Scientist: The target is a putative pterin-4-alpha-carbinolamine dehydratase from Gammaproteobacteria, possibly one domain of it, with this sequence: MMKLSEMTCEACQADAPQLTDEQLAEGLAQLSDWRCETIDDVQQLHRSFSFDDFAYAFIFVAQVAEIAMEHDHHPRILLEYGKVEVHWWTHKIKGLHQNDLVMAAKTDQLLDANE
The parent to begin with is a nanobody: QVQLVESGGGLVQAGGSLRLSCAASGRNLFLPLMGWFRQAQGKEREFVATIYWGGLPPYYTNSVKGRFTISRDDATNTVYLQMNSLKPEDTAIYYCAASQSFILYRFVRGLSNQYWGQGTQVTVSS

Here is the predicted structure of the unmutated complex.
Amino acid sequence: MMKLSEMTCEACQADAPQLTDEQLAEGLAQLSDWRCETIDDVQQLHRSFSFDDFAYAFIFVAQVAEIAMEHDHHPRILLEYGKVEVHWWTHKIKGLHQNDLVMAAKTDQLLDANE
Amino acid sequence: QVQLVESGGGLVQAGGSLRLSCAASGRNLFLPLMGWFRQAQGKEREFVATIYWGGLPPYYTNSVKGRFTISRDDATNTVYLQMNSLKPEDTAIYYCAASQSFILYRFVRGLSNQYWGQGTQVTVSS
Repeated sequence: MMKLSEMTCEACQADAPQLTDEQLAEGLAQLSDWRCETIDDVQQLHRSFSFDDFAYAFIFVAQVAEIAMEHDHHPRILLEYGKVEVHWWTHKIKGLHQNDLVMAAKTDQLLDANE
Repeated sequence: QVQLVESGGGLVQAGGSLRLSCAASGRNLFLPLMGWFRQAQGKEREFVATIYWGGLPPYYTNSVKGRFTISRDDATNTVYLQMNSLKPEDTAIYYCAASQSFILYRFVRGLSNQYWGQGTQVTVSS
């Protein structure tokens, strides 16, 4: 199986189908601490990240924003003292697309220091 | 756009110490990451150490932990590498690097669009 973190985001049309339950389960098998949640009738991928203080949390937010701009695919980010929550979904289809799994994997990769 | 000027290299006996410095200059300069790489003869350039602006703890390659200390002065965009307990295998050209990216793994792997200094030779004799 190709690693999600090595994939690229693709253009997504408004009529693109959402991930099937099977596709989502396969993607989540590669995403250790991500959960699929439905918020305001929209499925989204969610993970919470803990840090020692606000400065470390802010650096992580900046990293997530950077990959979001590179891939033209943007998440919801909540920044608190020592905590960041990240939500991925595809606004155009109001649900989950392969791009969301890819971006969740790339978000996890931001924590690697020595690869 | 950004220029990195290194100093402090030279010849030293095993067990000795050297201190490298690198000053960054340029317009509208914010460099989240600054650090050091090295390239021994016949080998690929490898990561040594990096530090974020703002006083966060630094990151080191395993072979230098406990011997090298990176620090930085954010007001002058100057990064330092204090190299203690030097070994012949530390012999290399040491390059200063700086990046406008926040992404650590890309900096460490040399994959970001980072700025490089000219390099300064460090030679450790046995």

Colleague: Every structure and every verdict on binding here is computed; no measured affinity supports any of them.

Scientist: The first variant has one mutation, F to S at position 102, counting straight along the chain. What does F102 do in the parent?

Colleague: It sits in CDR3, with its ring against the target's I59, A62 and Q63, while its backbone hydrogen-bonds to Q63 and E66. The variant is predicted to bind worse. S102 keeps the backbone bonds and adds a side-chain one to E66, but the contact with I59 and A62 is gone. Serine is probably too small and polar to replace the ring.

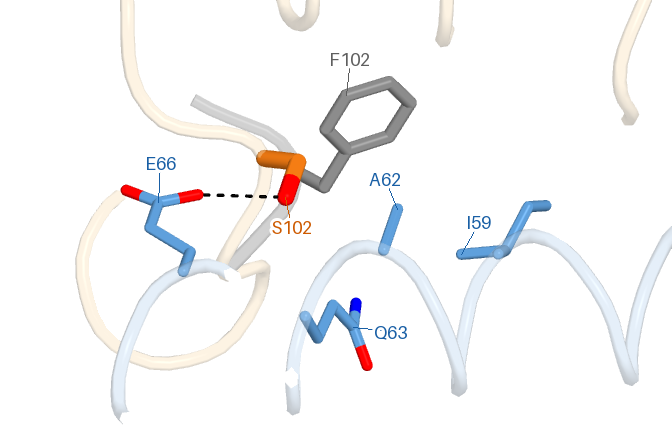
F to S at position 102, old side chain gray and new one orange, with target residues I59, A62, Q63 and E66 in blue. Throughout, dashed lines are the polar contacts of just the one model drawn; the discussion ignores those that don't recur across predictions.

Scientist: Next come three mutations together: P to A at position 57, F to W at position 102 and V to K at position 108. P57, in CDR2, lies against the target's Y56, and V108, in CDR3, only grazes A113.

Colleague: Together they are predicted to be beneficial, so all three carry forward into a new parent. W102 now reaches the target's F58 as well as A62 and Q63, and keeps its backbone bonds. K108's side chain hydrogen-bonds to the backbone of A113, and A57 still touches Y56. The larger aromatic surface may help, but the trio can't be split into individual credits.

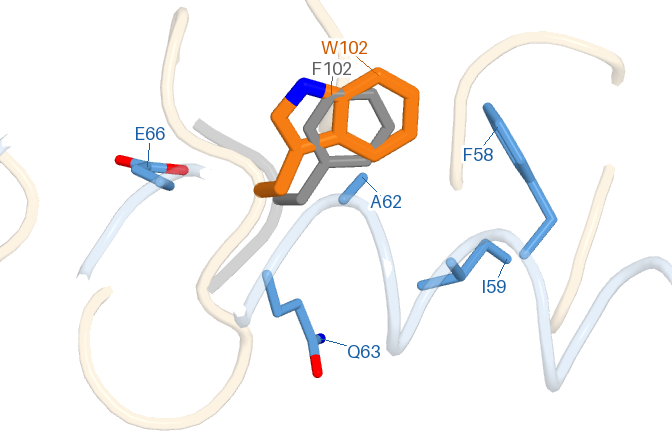
F to W at position 102, with target residues F58, I59, A62, Q63 and E66.

Scientist: Now Y to E at position 105. That CDR3 tyrosine hydrogen-bonds to the target's Q109 and rests against it. Could an acid do the job?

Colleague: The variant is predicted to bind worse, and the parent stays. E105 leaves Q109 and settles against A113. Glutamate has no ring, and here it doesn't restore the lost hydrogen bond, which probably explains the result.

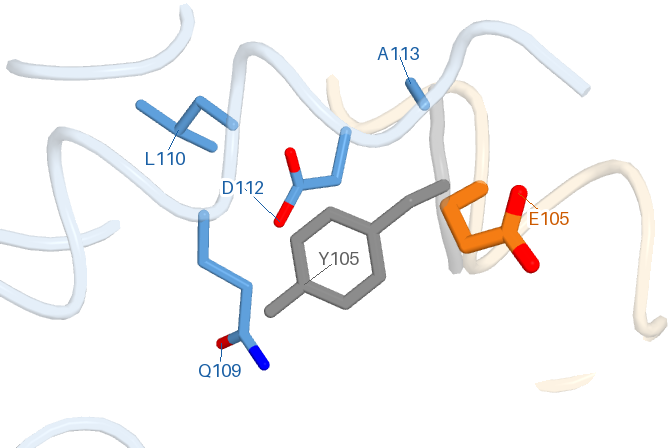
Y to E at position 105, with target residues Q109, L110, D112 and A113.

Scientist: Then L to W at position 56, in CDR2, where the leucine touches the target's A55 and I59.

Colleague: This single mutation is predicted to be beneficial, and W56 joins the parent. It holds both contacts and adds F58. A bigger aromatic side chain likely covers more of this hydrophobic patch.

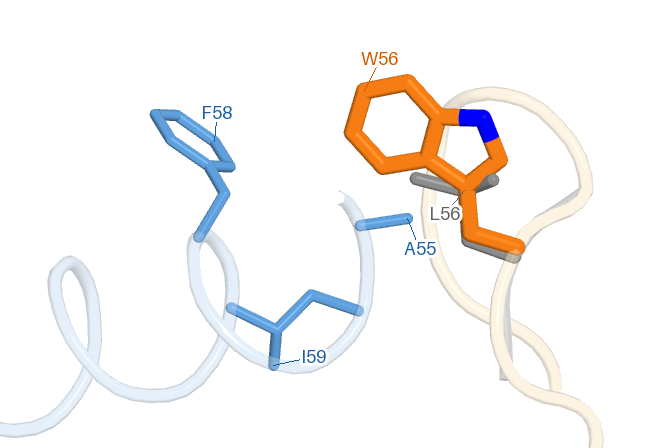
L to W at position 56, with target residues A55, F58 and I59.

Scientist: What about W to L at position 56, A to G at position 57 and W to F at position 102, all at once? In the parent, W56 covers A55, F58 and I59, A57 touches Y56, and W102 contacts F58, A62 and Q63.

Colleague: The variant is predicted to bind worse, so none is kept. L56 touches A55, Y56 and I59, G57 makes a backbone hydrogen bond to Y56, and F102 keeps its backbone bonds but touches only A62. The binder's W53 picks up F58. Less aromatic surface is a plausible cause, though the three mutations aren't separated.

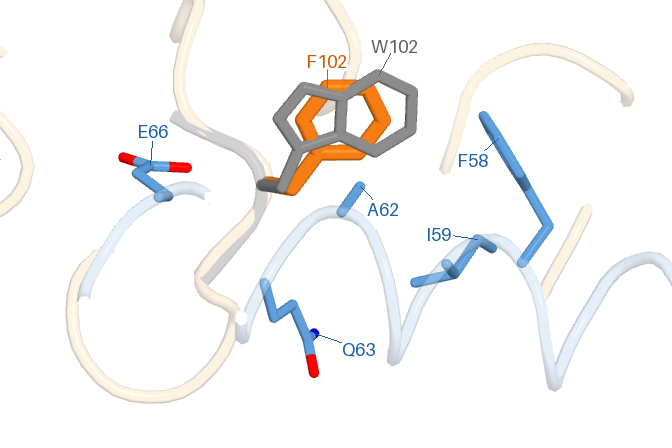
W to F at position 102, with target residues F58, I59, A62, Q63 and E66.

Scientist: Y to H at position 52 is a single change in CDR2. Y52 lies against the target's I59 and hydrogen-bonds to Q63.

Colleague: It is predicted to be deleterious. H52 still meets I59 but loses its bond to Q63. Nearby, W102 gains I59, while a backbone bond to Q63 passes from W102 to L104. The missing side-chain bond is the likeliest cost.

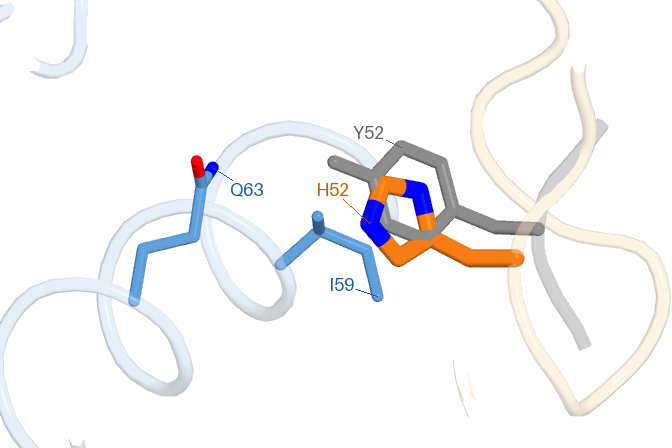
Y to H at position 52, with target residues I59 and Q63.

Scientist: Two mutations next: W to F at position 102 and K to V at position 108. W102 has the contacts described before, and K108 now only brushes A113.

Colleague: The pair is predicted to bind much worse. F102 keeps A62, Q63 and its backbone bonds but not F58, and V108 still just brushes A113. W56 also loses F58, while W53 gains it and Y59 gains contact and a hydrogen bond at A113. The smaller ring may matter, but these contacts don't explain so large a drop.

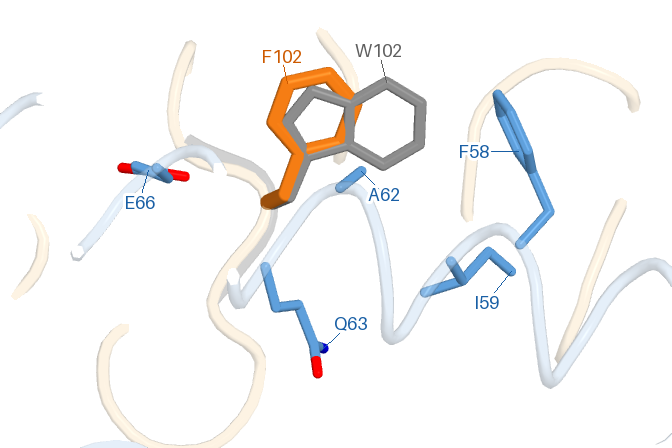
W to F at position 102, with target residues F58, I59, A62, Q63 and E66.

Scientist: Consider Y to R at position 52, W to G at position 56 and S to F at position 101. The first two residues hold I59, Q63, A55 and F58 between them, and S101 hydrogen-bonds to the target's E66.

Colleague: This variant is predicted to be strongly deleterious. The model can't place the complex reliably, so there are no new contacts to read. Glycine removes all of tryptophan's aromatic surface, which may contribute, but the blame can't be divided.

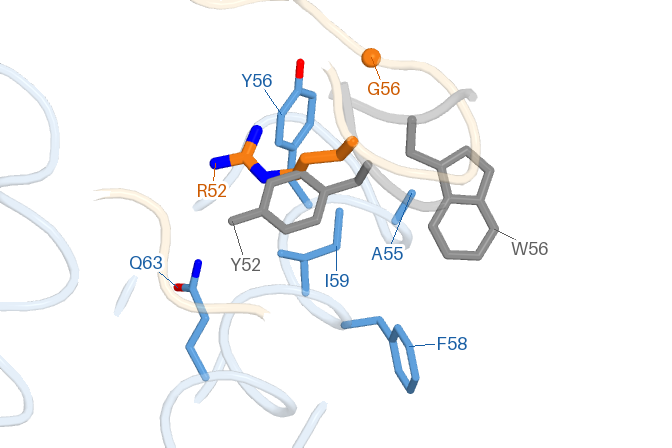
Y to R at position 52 and W to G at position 56, with target residues A55, Y56, F58, I59 and Q63.

Scientist: How about L to N at position 104 with K to E at position 108? Both parent residues are near A113: L104 rests on it, K108 grazes it.

Colleague: The variant is predicted to bind worse. N104 gains hydrogen bonds to the target's Q63 and N114, yet E108 has no lasting contact. Trading a hydrophobic side chain for a polar one and reversing a charge could both hurt; the pair doesn't say which matters more.

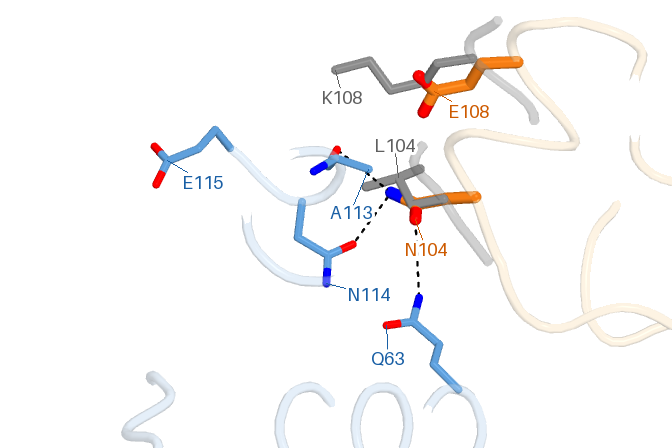
L to N at position 104 and K to E at position 108, with target residues Q63, A113, N114 and E115.

Scientist: S to Y at position 101 comes with I to L at position 103. S101 bonds to E66, and I103 lies against the target's Q63, E66 and L110.

Colleague: Together they are predicted to be strongly deleterious. Y101 touches E66 without the hydrogen bond. L103 swaps L110 for I67 and adds a backbone bond to E66. Elsewhere, W56 loses F58 and Y105 loses Q109 entirely. The bulk of tyrosine may disturb its neighbors.

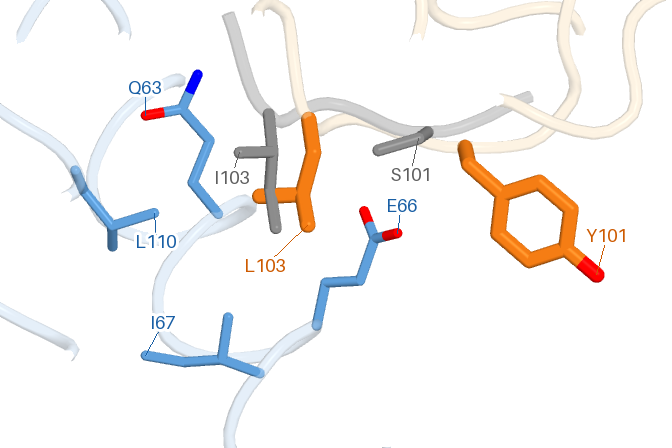
I to L at position 103 and S to Y at position 101, with target residues Q63, E66, I67 and L110.

Scientist: Two quieter positions: N to D at position 28, in CDR1, and P to V at position 58, in CDR2. N28 has no steady contact, and P58 only skims Y56.

Colleague: The pair is predicted to bind better, and both mutations enter the parent. Oddly, neither new residue holds the target, and W102 even loses F58. The contacts don't explain the gain.

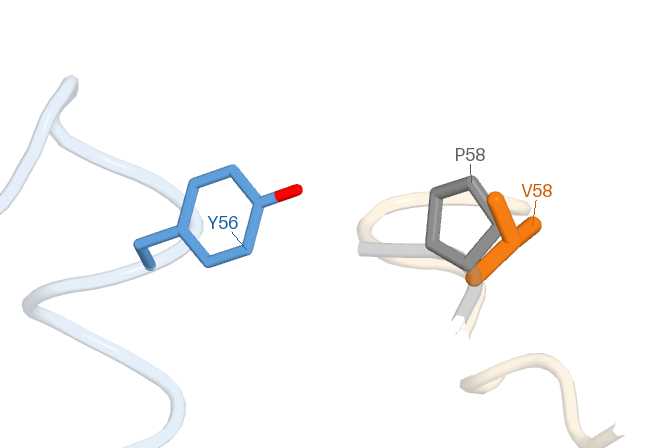
P to V at position 58, with target residue Y56.

Scientist: In this new parent, try Y to F at position 105 and R to Y at position 106. Y105 bonds to Q109 and touches Q109 and L110; R106 forms a salt bridge with the target's E70.

Colleague: The variant is predicted to bind much worse. F105 keeps its hydrophobic contacts and adds A113, but loses the bond to Q109. Y106 manages only a hydrogen bond to E70, and K108 drops A113. Losing the positive charge opposite E70 is a likely factor, though not an isolated one.

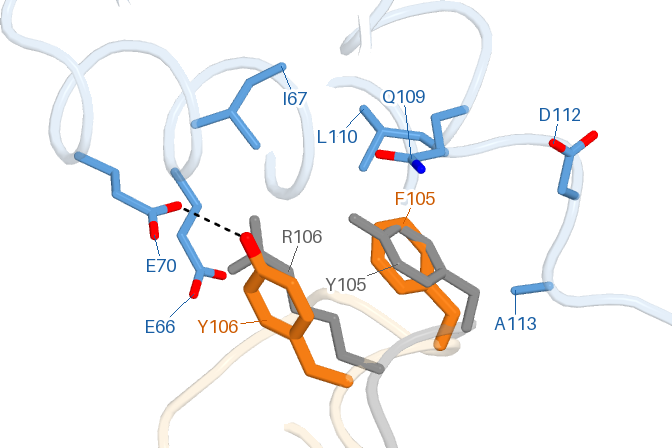
Y to F at position 105 and R to Y at position 106, with target residues E66, I67, E70, Q109, L110, D112 and A113.

Scientist: And Y to L at position 52, Y to G at position 59 and I to V at position 103? Y52 and I103 have their usual contacts, and Y59 lies against the target's N114.

Colleague: That trio is predicted to be strongly deleterious, again with no dependable placement of the complex. All three side chains shrink, and two lose their rings, so weaker coverage is a fair guess.

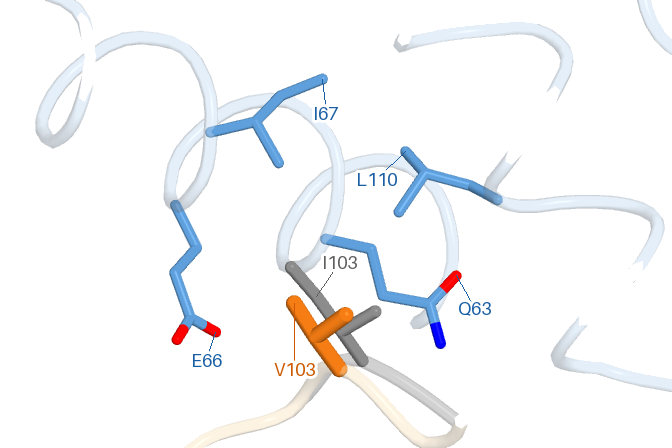
I to V at position 103, with target residues Q63, E66, I67 and L110.

Scientist: W to F at position 102 returns, now beside Y to E at position 105. W102 currently touches A62 and Q63; Y105 still holds Q109 and L110.

Colleague: The variant is predicted to bind much worse. F102 keeps its backbone bonds but touches only A62, and E105 moves to A113. W53 gains F58 and Y59 gains Y56, while W56 loses I59. Losing the tyrosine ring probably matters, as it seemed to when E105 was tried alone.

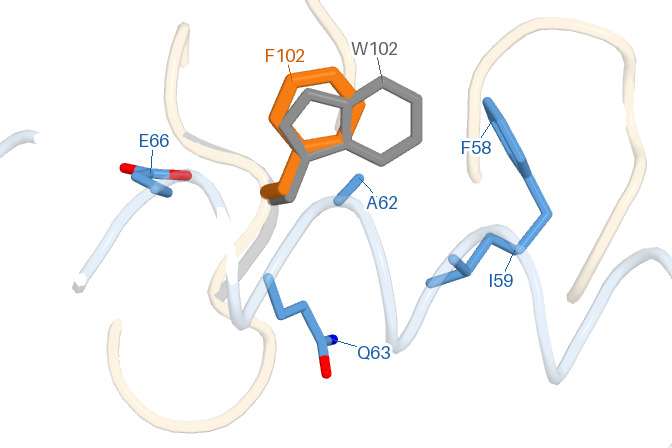
W to F at position 102, with target residues F58, I59, A62, Q63 and E66.

Scientist: Next, Y to M at position 52, W to V at position 56 and I to K at position 103, all at residues with the contacts already described.

Colleague: They are predicted to be strongly deleterious together, and the complex can't be placed with confidence. Lysine would bring a charge to where I103 meets hydrophobic L110, one possible problem among three.

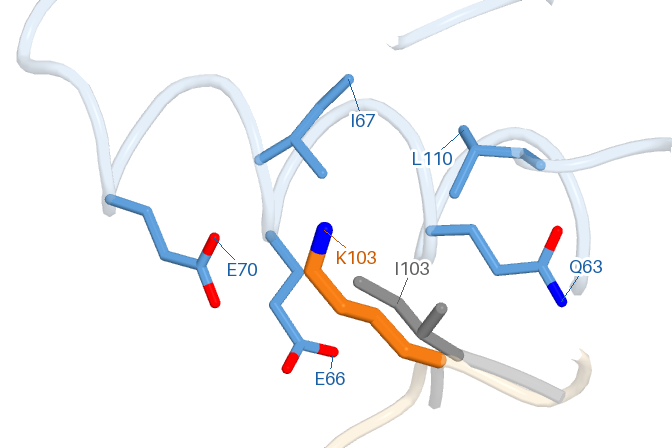
I to K at position 103, laid onto the earlier design's pose, with target residues Q63, E66, I67, E70 and L110.

Scientist: What of W to T at position 102, R to N at position 106 and K to I at position 108? The parent has W102 on A62 and Q63, R106 paired with E70, and K108 against A113.

Colleague: The variant is predicted to be strongly deleterious. T102 keeps the backbone bonds and adds one to E66 from its side chain, but N106 and I108 have no steady contact. An aromatic ring and two positive charges vanish together, a plausible if undivided cause.

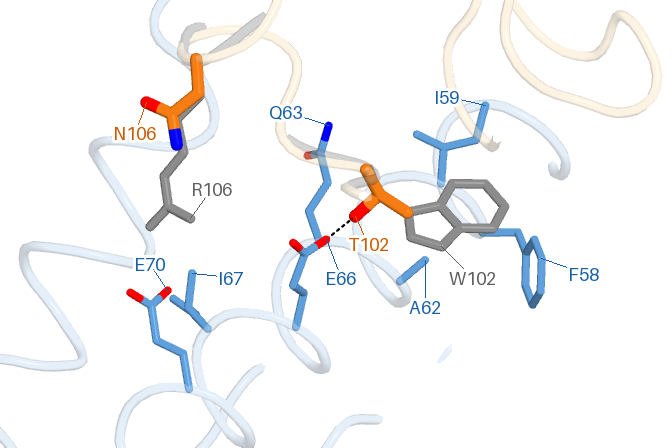
W to T at position 102 and R to N at position 106, with target residues F58, I59, A62, Q63, E66, I67 and E70.

Scientist: Finally, S to G at position 101 and I to L at position 103. S101 bonds to E66; I103 meets Q63, E66 and L110.

Colleague: This pair is predicted to bind much worse. G101 merely grazes E66, since glycine has no side chain to make that bond. L103 trades L110 for I67, L104 loses A113, and Y105 gives up Q109 for A113.

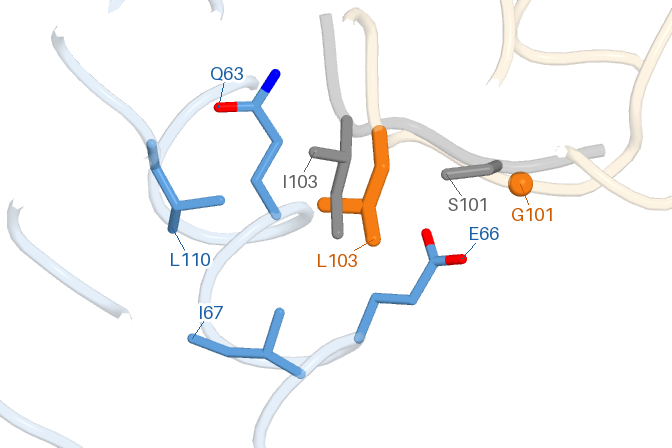
I to L at position 103 and S to G at position 101, with target residues Q63, E66, I67 and L110.

Scientist: So which design ends up on top?

Colleague: The parent set by D28 and V58, which also carries W56, A57, W102 and K108. It is predicted to bind much better than the starting nanobody: QVQLVESGGGLVQAGGSLRLSCAASGRDLFLPLMGWFRQAQGKEREFVATIYWGGWAVYYTNSVKGRFTISRDDATNTVYLQMNSLKPEDTAIYYCAASQSWILYRFKRGLSNQYWGQGTQVTVSS

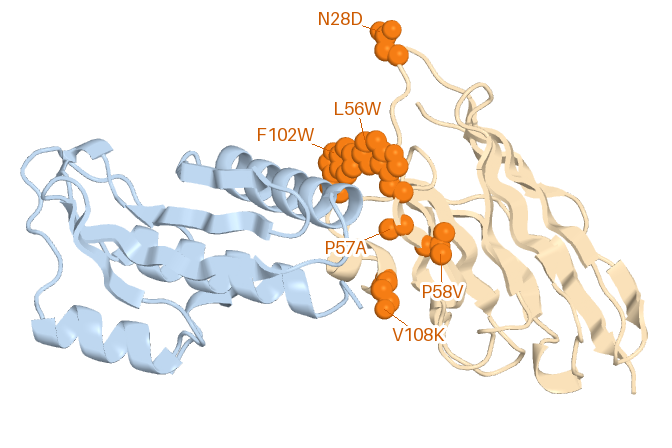
The whole final complex, target pale blue and binder pale orange, with the side chains that differ from the start as orange spheres.

Scientist: What does this target want from a binder?

Colleague: The predictions favor aromatic side chains from CDR2 and CDR3 over the helix surface around A55, F58, I59 and A62. W56 has the clearest support, because L to W there helps by itself. At position 102, serine alone hurts; tryptophan arrives in a helpful trio, and every return to phenylalanine does worse, though always in company.

Polar partners matter too. Y52 suits I59 and Q63 together, and histidine alone is a poor substitute. Y105 offers a ring and a hydrogen bond at Q109 and L110, which glutamate alone doesn't match. R106 should probably stay positive opposite E70, though its replacements were never tested singly.

S101 looks best small and able to hydrogen-bond to E66, and I103 best left as isoleucine; every swap at either came with others and fared much worse. Near A113, L104 and K108 seem worth keeping, with the same caveat.

What to avoid, then, is shrinking the aromatics, putting an acid at 105, or giving up the positive charge facing E70. D28 and V58 are worth keeping as a pair, but their contacts offer no rule to reuse.